Our starting design was an antibody Fv, modelled against a loop and neighbouring helices of a Fur family transcriptional regulator from Bacteroidales.

The target: MNSIDSNKAEEMLKQKGVRPTANRILILKTLHNEHRPMSLSTMETILLPMDKSSIFRVLTLFLEHDIVHAFEDGKGALNYELCSHHDSHDHTAGHAHFYCEKCTRTFCLNDIPVEHVDLPDGFKANSLSFIIKGECPECSRRK

The starting Fv, numbered sequentially along each chain: VH: QVQLQESGPGLVKPSQTLSLTCSFSGFPLNTASQHIGWIRQPSGKGLEWLAYIDVFSYAAYNPSLKSRLTISKDTSKNQVSLKITSVTAADTAVYFCARDTDIKIDYWGQGTLVTVSS VL: DIQMTQSTSSLSASVGDRVTITCRASQRVSDWVAWYQQKPGKAVKLLIYYASNLQSGVPSRFSGSGSGTDYTLTISSLQQEDFATYFCQQLDSEPFTFGQGTKLEIK

Backbone model:
């Protein structure tokens, strides 16, 4: 398990301009240690007794400071994940995600960038999600 | 050009409710990292943190005063208000509002003196 | 509540002096310490945040250091405008408590 310690979590939060409170450190470590995108409901289950509204406020702060980004998964639920090797992303930038229809996990395809899409005059994009649905390698191996 | 200004009654009688208003300009209260806080200073004494409010209307209070404090905001007016109930002479102080940007409290108002006296 | 203690309430110094003001927390505050300058009739001014970060517009003669429970503000060469009261504050956990203050007076 590649967990981070509290000192490293504090450094990461400070570098992004966020005060590292106990809850913020715990949520950052949880996002780091789970190595996958998570919904607010999944995070609430892991972080008991921390309530959903407290987690939501922290995730909103992390979005604004480019610590996490959010996307809709293959079922339309909002998921959050740590921003990886790149610097900050805006809300319309990101990478491809893959939804496995067998195990219902969502995977980050970090090396597959989302292409820019030209919109007709008058349309404004607030976010872009690029989801590929299918069968993950692990599920494919179980024939 | 960030500015904060406190306004208050100047004089309040014991047992009454003290109401303070912070008017701010030069920034909007529209991100999760920005809060408006209240700090007070009794004459010749140190500073005491009282409360803050954020964009979600989440409020945090000093536990020693929590039962008597209410913080609220009116985003359309760029105003934050603090009420302190059942005041005593111990509530006589200069009251400051300040901007909290999460990692620092960087701009303070000039303060407004409130005296609690019969 | 975390107590912040500035053991010296008053200091006398001359222009050009190096001055150190200390602040001790009753428990670890993980470098979440800020330093403020207060002059009569003026708004409080932030000098240092996160123990050692200099606020924009504050002269470089001001510096902060420390870790754990012990933190210091240093003014490397006092100027006439530096005579004021200085407060530390912890921002680690609510309530965000302040030190009692250290008044820096001209000799």
């Amino acid at each position: 398990m590649n967990s981070i310690d509290s000192n490293k979590a504090e450094e990461m939060l400070k570098q992004k301009g966020v005060r590292p409170t106990a809850n913020r450190i715990l949520i950052l470590k949880t996002l780091h240690n789970e190595h996958r995108p998570m919904s607010l409901s999944t995070m609430e289950t892991i972080l008991l007794p921390m309530d959903k509204s407290s987690i939501f406020r922290v995730l909103t702060l992390f979005l604004e400071h480019d610590i996490v980004h959010a996307f809709e998964d293959g079922k339309g639920a909002l998921n959050y994940e740590l921003c990886s090797h790149h610097d900050s992303h805006d809300h319309t930038a990101g990478h491809a995600h893959f939804y496995c229809e067998k195990c219902t996990r969502t995977f980050c395809l970090n090396d597959i960038p989302v292409e820019h899409v030209d919109l007709p005059d008058g349309f404004k994009a607030n976010s872009l999600s690029f989801i590929i649905k299918g069968e993950c390698p692990e599920c494919s191996r179980r024939k | 050009q960030v500015q904060l200004q406190e306004s208050g009654p100047g004089l309040v009688k014991p047992s009454q409710t003290l109401s303070l208003t912070c008017s701010f300009s030069g920034f909007p209260l529209n991100t999760a990292s920005q809060h408006i806080g209240w700090i007070r200073q009794p004459s010749g004494k140190g500073l005491e943190w009282l409360a803050y409010i954020d964009v979600f209307s989440y409020a945090a209070y000093n536990p020693s005063l929590k039962s008597r404090l209410t913080i609220s905001k009116d985003t359309s007016k760029n105003q934050v208000s603090l009420k302190i109930t059942s005041v005593t002479a111990a509530d006589t102080a200069v009251y400051f509002c300040a901007r909290d940007t999460d990692i620092k409290i960087d701009y303070w108002g000039q303060g407004t003196l409130v005296t609690v006296s019969s | 509540d975390i107590q912040m203690t500035q053991s010296t309430s008053s200091l006398s110094a001359s222009v050009g002096d190096r001055v150190t003001i200390t602040c001790r927390a009753s428990q670890r505050v993980s470098d979440w310490v800020a330093w403020y300058q207060q002059k009569p009739g003026k708004a409080v001014k932030l000098l240092i945040y996160y123990a050692s970060n200099l606020q924009s517009g504050v002269p470089s003669r001001f510096s902060g250091s420390g870790s754990g429970t012990d933190y210091t503000l240093t003014i490397s060469s006092l100027q006439q405008e530096d005579f004021a009261t200085y407060f530390c504050q912890q921002l680690d956990s609510e309530p965000f408590t302040f030190g009692q203050g250290t008044k820096l007076e001209i000799k």

Target Arg19 sat at the centre, surrounded by heavy Asp100 and Asp102 and light Trp32 and Phe96. To one side, heavy Ala32, Phe56 and Tyr58 lay along the target helix carrying Arg57, Thr60 and Leu61. To the other, light Tyr50 rested against target Lys14. All structures and binding effects here came from computation, not measurement.

We first scored heavy S33G + Y58N, and the verdict was a predicted loss. Heavy Ser33 had skimmed target Leu61, Glu64 and His65, while heavy Tyr58 had leaned on target Arg57. Losing that ring or loosening the first heavy loop may have hurt, but the mutant gave no reliable pose to inspect.

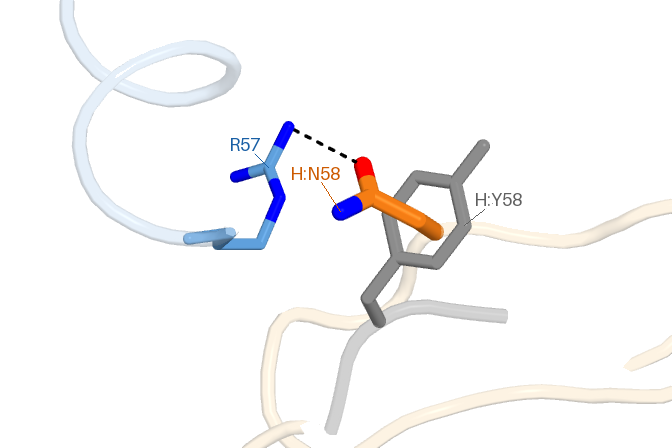
Heavy Y58N beside target Arg57, with the old side chain gray, the new one orange and the target blue. These views use one predicted model apiece and draw its polar contacts as dashes; the discussion ignores those that don't recur across predictions.

Under light Y50E + D92Y, predicted binding was better, and this became the best design so far. Light Glu50 lay against target Lys14, as the tyrosine had. Light Asp92 had lacked a steady partner, whereas Tyr92 grazed target Glu10 and Arg19. Removing an acid near Glu10 plausibly helped, though neither mutation was tested alone.

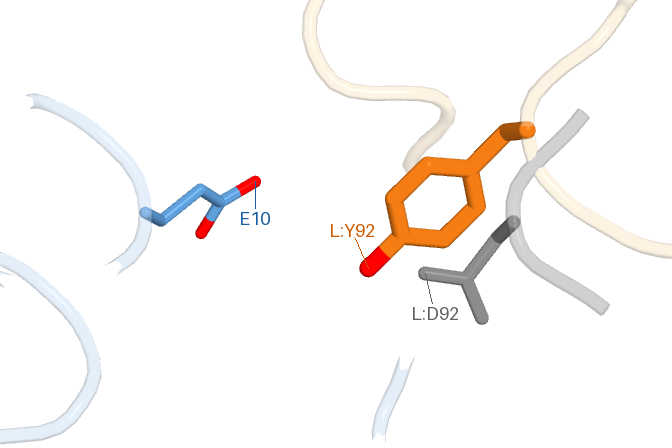
Light D92Y beside target Glu10.

When we introduced light D31E + F96A, we saw looser predicted binding. Light Glu31 preserved the aspartate's salt bridge to target Lys14, but light Ala96 lost the phenylalanine's contact with target Arg19. An aromatic ring offers arginine a broad surface to lie on, so its removal seemed the likelier cost.

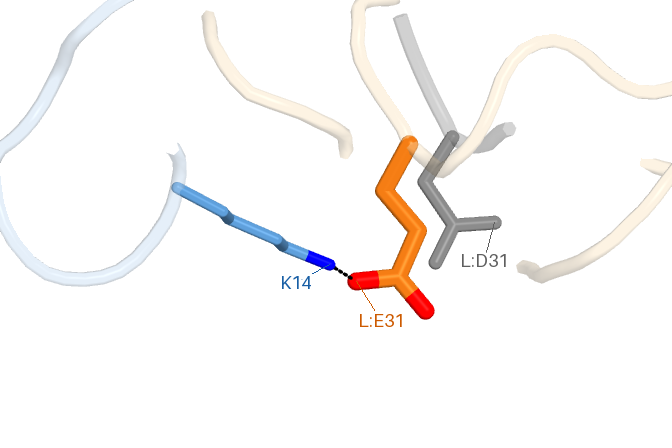
Light D31E beside target Lys14.

For heavy D102Q + light Y92N, the computed verdict was a loss. Heavy Asp102 had formed salt bridges with target Arg19 and Arg24. Glutamine still hydrogen-bonded to them and reached target Leu61, but it carried no charge. Light Asn92 merely brushed target Pro20. Either the missing charge or the missing ring could have outweighed the contacts gained elsewhere.

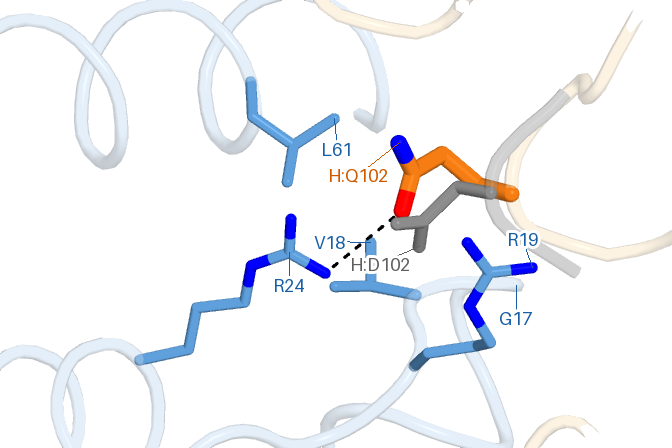
Heavy D102Q among target Arg19, Arg24 and Leu61.

Under heavy D102E alone, modelled binding was better, and we carried this mutant forward. Glutamate kept the salt bridges to target Arg19 and Arg24 and, being one carbon longer, also settled against target Leu61. Nearby, heavy Ser33 gained hydrogen bonds to target Glu64 and His65. The site apparently suited charge and reach together.

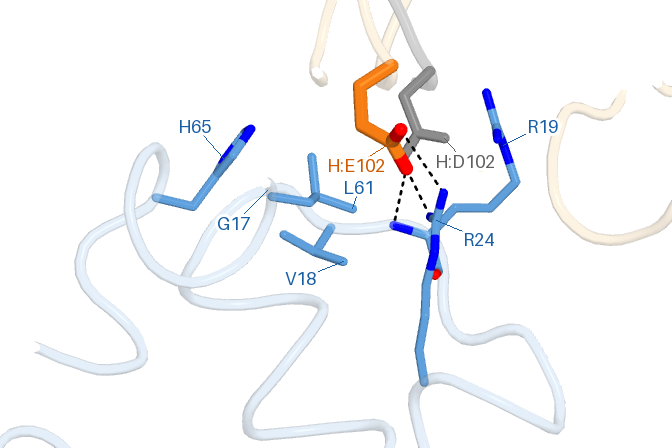
Heavy D102E among target Arg19, Arg24, Leu61 and His65.

With heavy Y58S + light Y92D introduced, we saw far looser predicted binding. Heavy Ser58 hardly reached target Arg57, where the ring had rested. In the best design so far, light Tyr92 hydrogen-bonded to target Glu10 and lay against it and Pro20. Aspartate found a salt bridge to target Lys14 but put negative charge beside Glu10. Repulsion and lost packing may both have contributed.

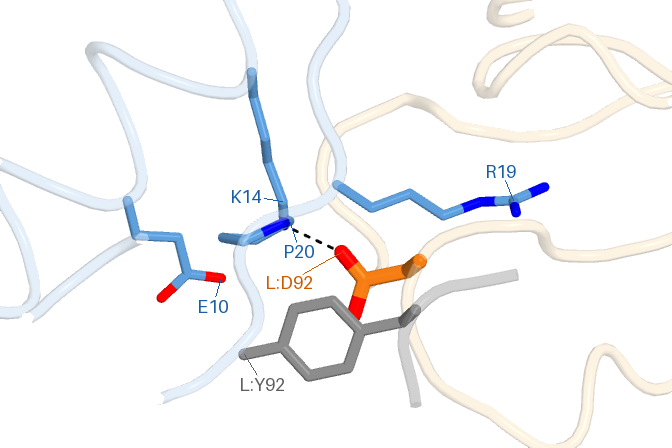
Light Y92D among target Glu10, Lys14, Arg19 and Pro20.

We scored heavy E102D + light L91Y, and the predicted verdict was neutral, so neither mutation was kept. The shorter acid retained its salt bridges but let go of target Leu61, and heavy Ser33 lost its hydrogen bonds. Light Leu91 had bonded through its backbone to target Arg19, which Tyr91 only grazed. These contacts did not explain why the mutant held level.

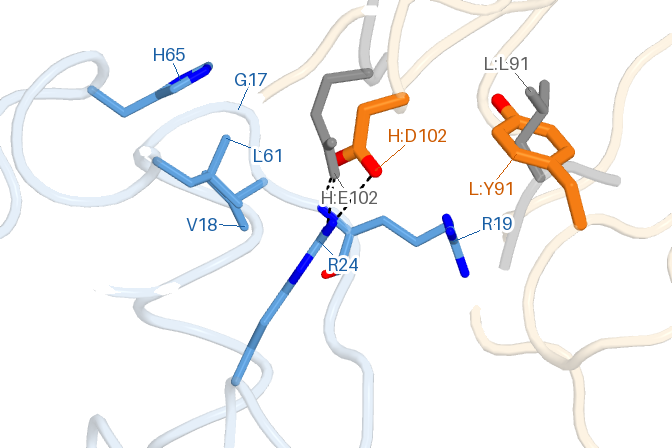
Heavy E102D + light L91Y with target Arg19, Arg24 and Leu61.

Under heavy D54N + E102T, predicted binding was far worse. Heavy Asp54 had made only glancing contact with target Arg57, whereas heavy Glu102 had paired with target Arg19 and Arg24. A short, neutral threonine could not supply that pairing, which made it the stronger suspect, although no trustworthy pose emerged.

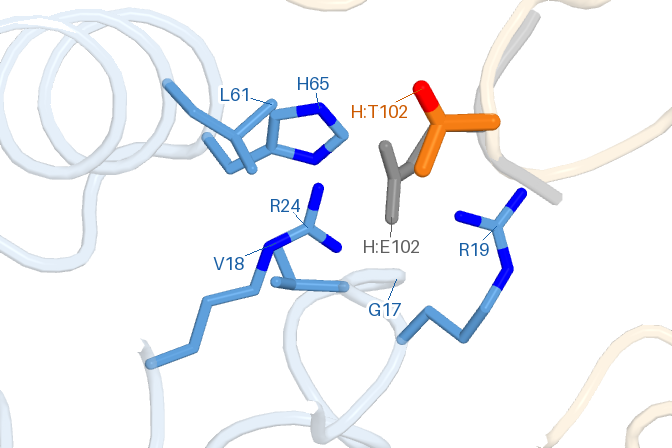
Heavy E102T, laid onto the earlier design's pose, with target Arg19, Arg24 and Leu61.

When we introduced heavy A32L + light F96W, modelled binding became much looser. Heavy Ala32 had nestled against target Thr60 and Leu61, its backbone bonded to Glu64. Now the pose shifted, placing heavy Leu32 by target Asn23 and Leu26. Light position 96 gave up target Arg19 for a faint touch on Arg57. One or both larger side chains probably did not fit the original arrangement.

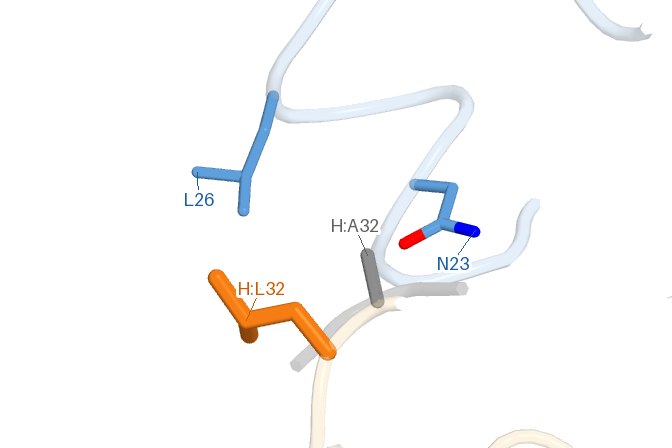
Heavy A32L by target Asn23 and Leu26, with the old binder laid onto the new pose.

For heavy F56Q + E102L, the verdict was a large predicted loss. Heavy Phe56 had covered target Phe56, Arg57 and Thr60, and heavy Glu102 had balanced the charges of target Arg19 and Arg24. The mutant thus traded a packing ring for an amide and an acid for a hydrocarbon. Both looked like poor matches, but without a dependable pose that remained an inference.

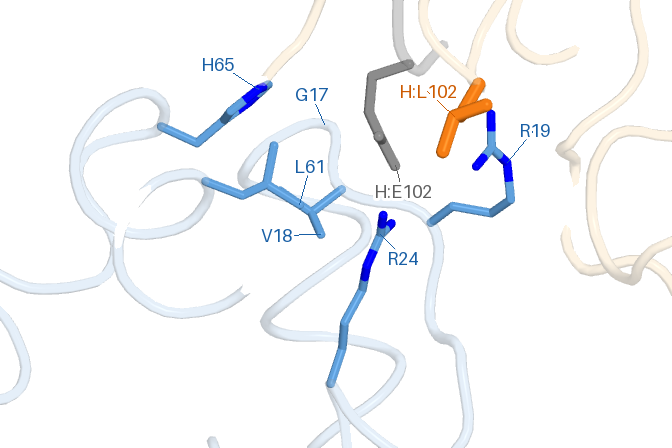
Heavy E102L, laid onto the earlier design's pose, with target Arg19, Arg24 and Leu61.

Under heavy T31G + light S30N, computed binding was essentially unaffected, and the best design so far stood. Heavy position 31 only skimmed target Glu64 either way. Light Asn30 kept serine's hydrogen bond to target Glu10 and added bonds to Glu11 and Lys14. Losses elsewhere perhaps offset these, as heavy Ser33 stopped bonding to target Glu64 and heavy Asp100 lost its salt bridge to target Arg19.

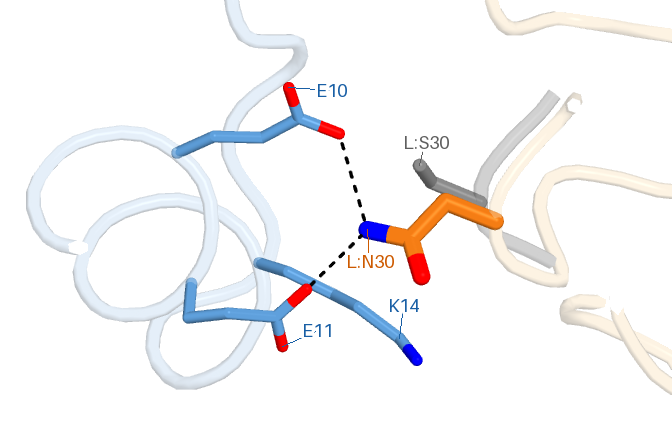
Light S30N beside target Glu10, Glu11 and Lys14.

On introducing light E50Y + Y92E, we saw far looser predicted binding. Light Tyr50 made fuller contact with target Lys14 than glutamate had. Light Glu92, however, surrendered the tyrosine's hold on target Glu10 and Pro20 and brought like charges together. This echoed the aspartate at that position and suggested that Glu10 disfavoured an acidic neighbour.

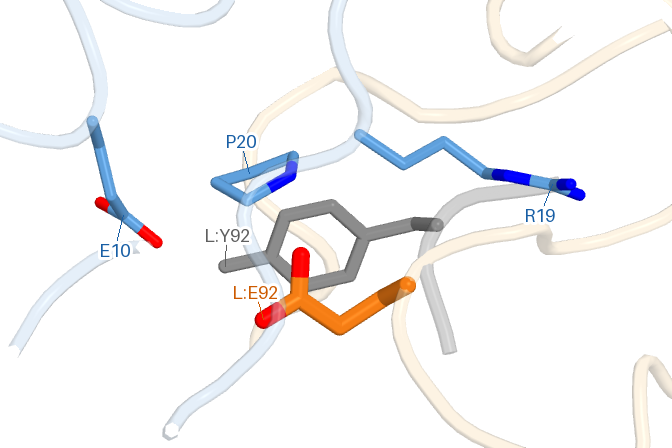
Light Y92E among target Glu10, Arg19 and Pro20.

We scored heavy D100L by itself, and the verdict was a large computed loss. The aspartate had formed a salt bridge with target Arg19. Leucine found no lasting partner, and the Fv adopted a different pose. A hydrophobic side chain seemed poorly tolerated at this charged centre.

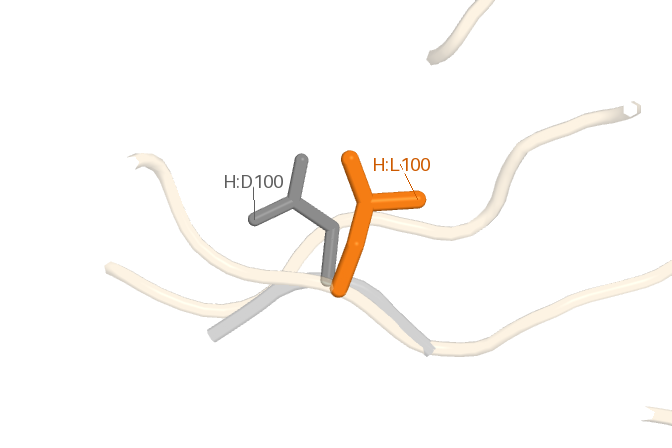
Heavy D100L, with the old binder laid onto the new pose and no target residue near enough to draw.

Under heavy D100E + light E50Y, predicted binding was better, and both mutations were kept. Light Tyr50 lay against target Lys14, which glutamate had only brushed, and hydrogen-bonded to its backbone. That may have supplied the gain, since heavy Glu100 made no steady target contact. The aspartate's salt bridge therefore looked dispensable, and leucine's problem may instead have been its shape or its lack of charge.

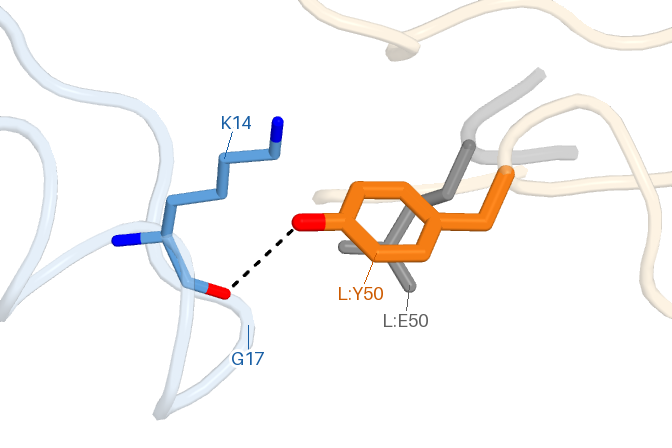
Light E50Y beside target Lys14 and Gly17.

That mutant was the best overall, differing from the start by heavy D100E + D102E + light D92Y. It was predicted to bind far better than the starting design, with moderate confidence in the modelled interface.

The final Fv: VH: QVQLQESGPGLVKPSQTLSLTCSFSGFPLNTASQHIGWIRQPSGKGLEWLAYIDVFSYAAYNPSLKSRLTISKDTSKNQVSLKITSVTAADTAVYFCARETEIKIDYWGQGTLVTVSS VL: DIQMTQSTSSLSASVGDRVTITCRASQRVSDWVAWYQQKPGKAVKLLIYYASNLQSGVPSRFSGSGSGTDYTLTISSLQQEDFATYFCQQLYSEPFTFGQGTKLEIK

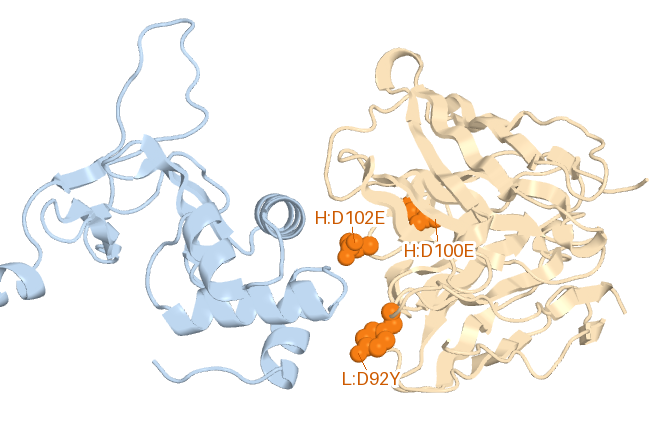
The whole final complex, with the target pale blue, the binder pale orange and the side chains that differ from the start as orange spheres.

So what did this target want from a binder? At the centre, the predictions favoured an acid at heavy 102 facing target Arg19 and Arg24, preferably a glutamate long enough to reach Leu61. They also favoured keeping heavy 100 acidic, even without a direct contact.

Around that centre, the preferred designs used aromatic rings: light Trp32 and Phe96 against target Arg19, light Tyr92 against target Glu10 and Pro20, and heavy Phe56 and Tyr58 against target Arg57. Heavy 32 stayed small, and heavy Ser33 supplied hydrogen bonds to target Glu64 and His65. Light Asp31 and Tyr50 met target Lys14, although glutamate also served at light 50.

Most of this evidence came from paired mutations, so individual preferences remained tentative. The predictions argued against an acid at light 92, an uncharged residue at heavy 102, leucine at heavy 100, stripping away the packing rings, and enlarging heavy 32 and light 96 together.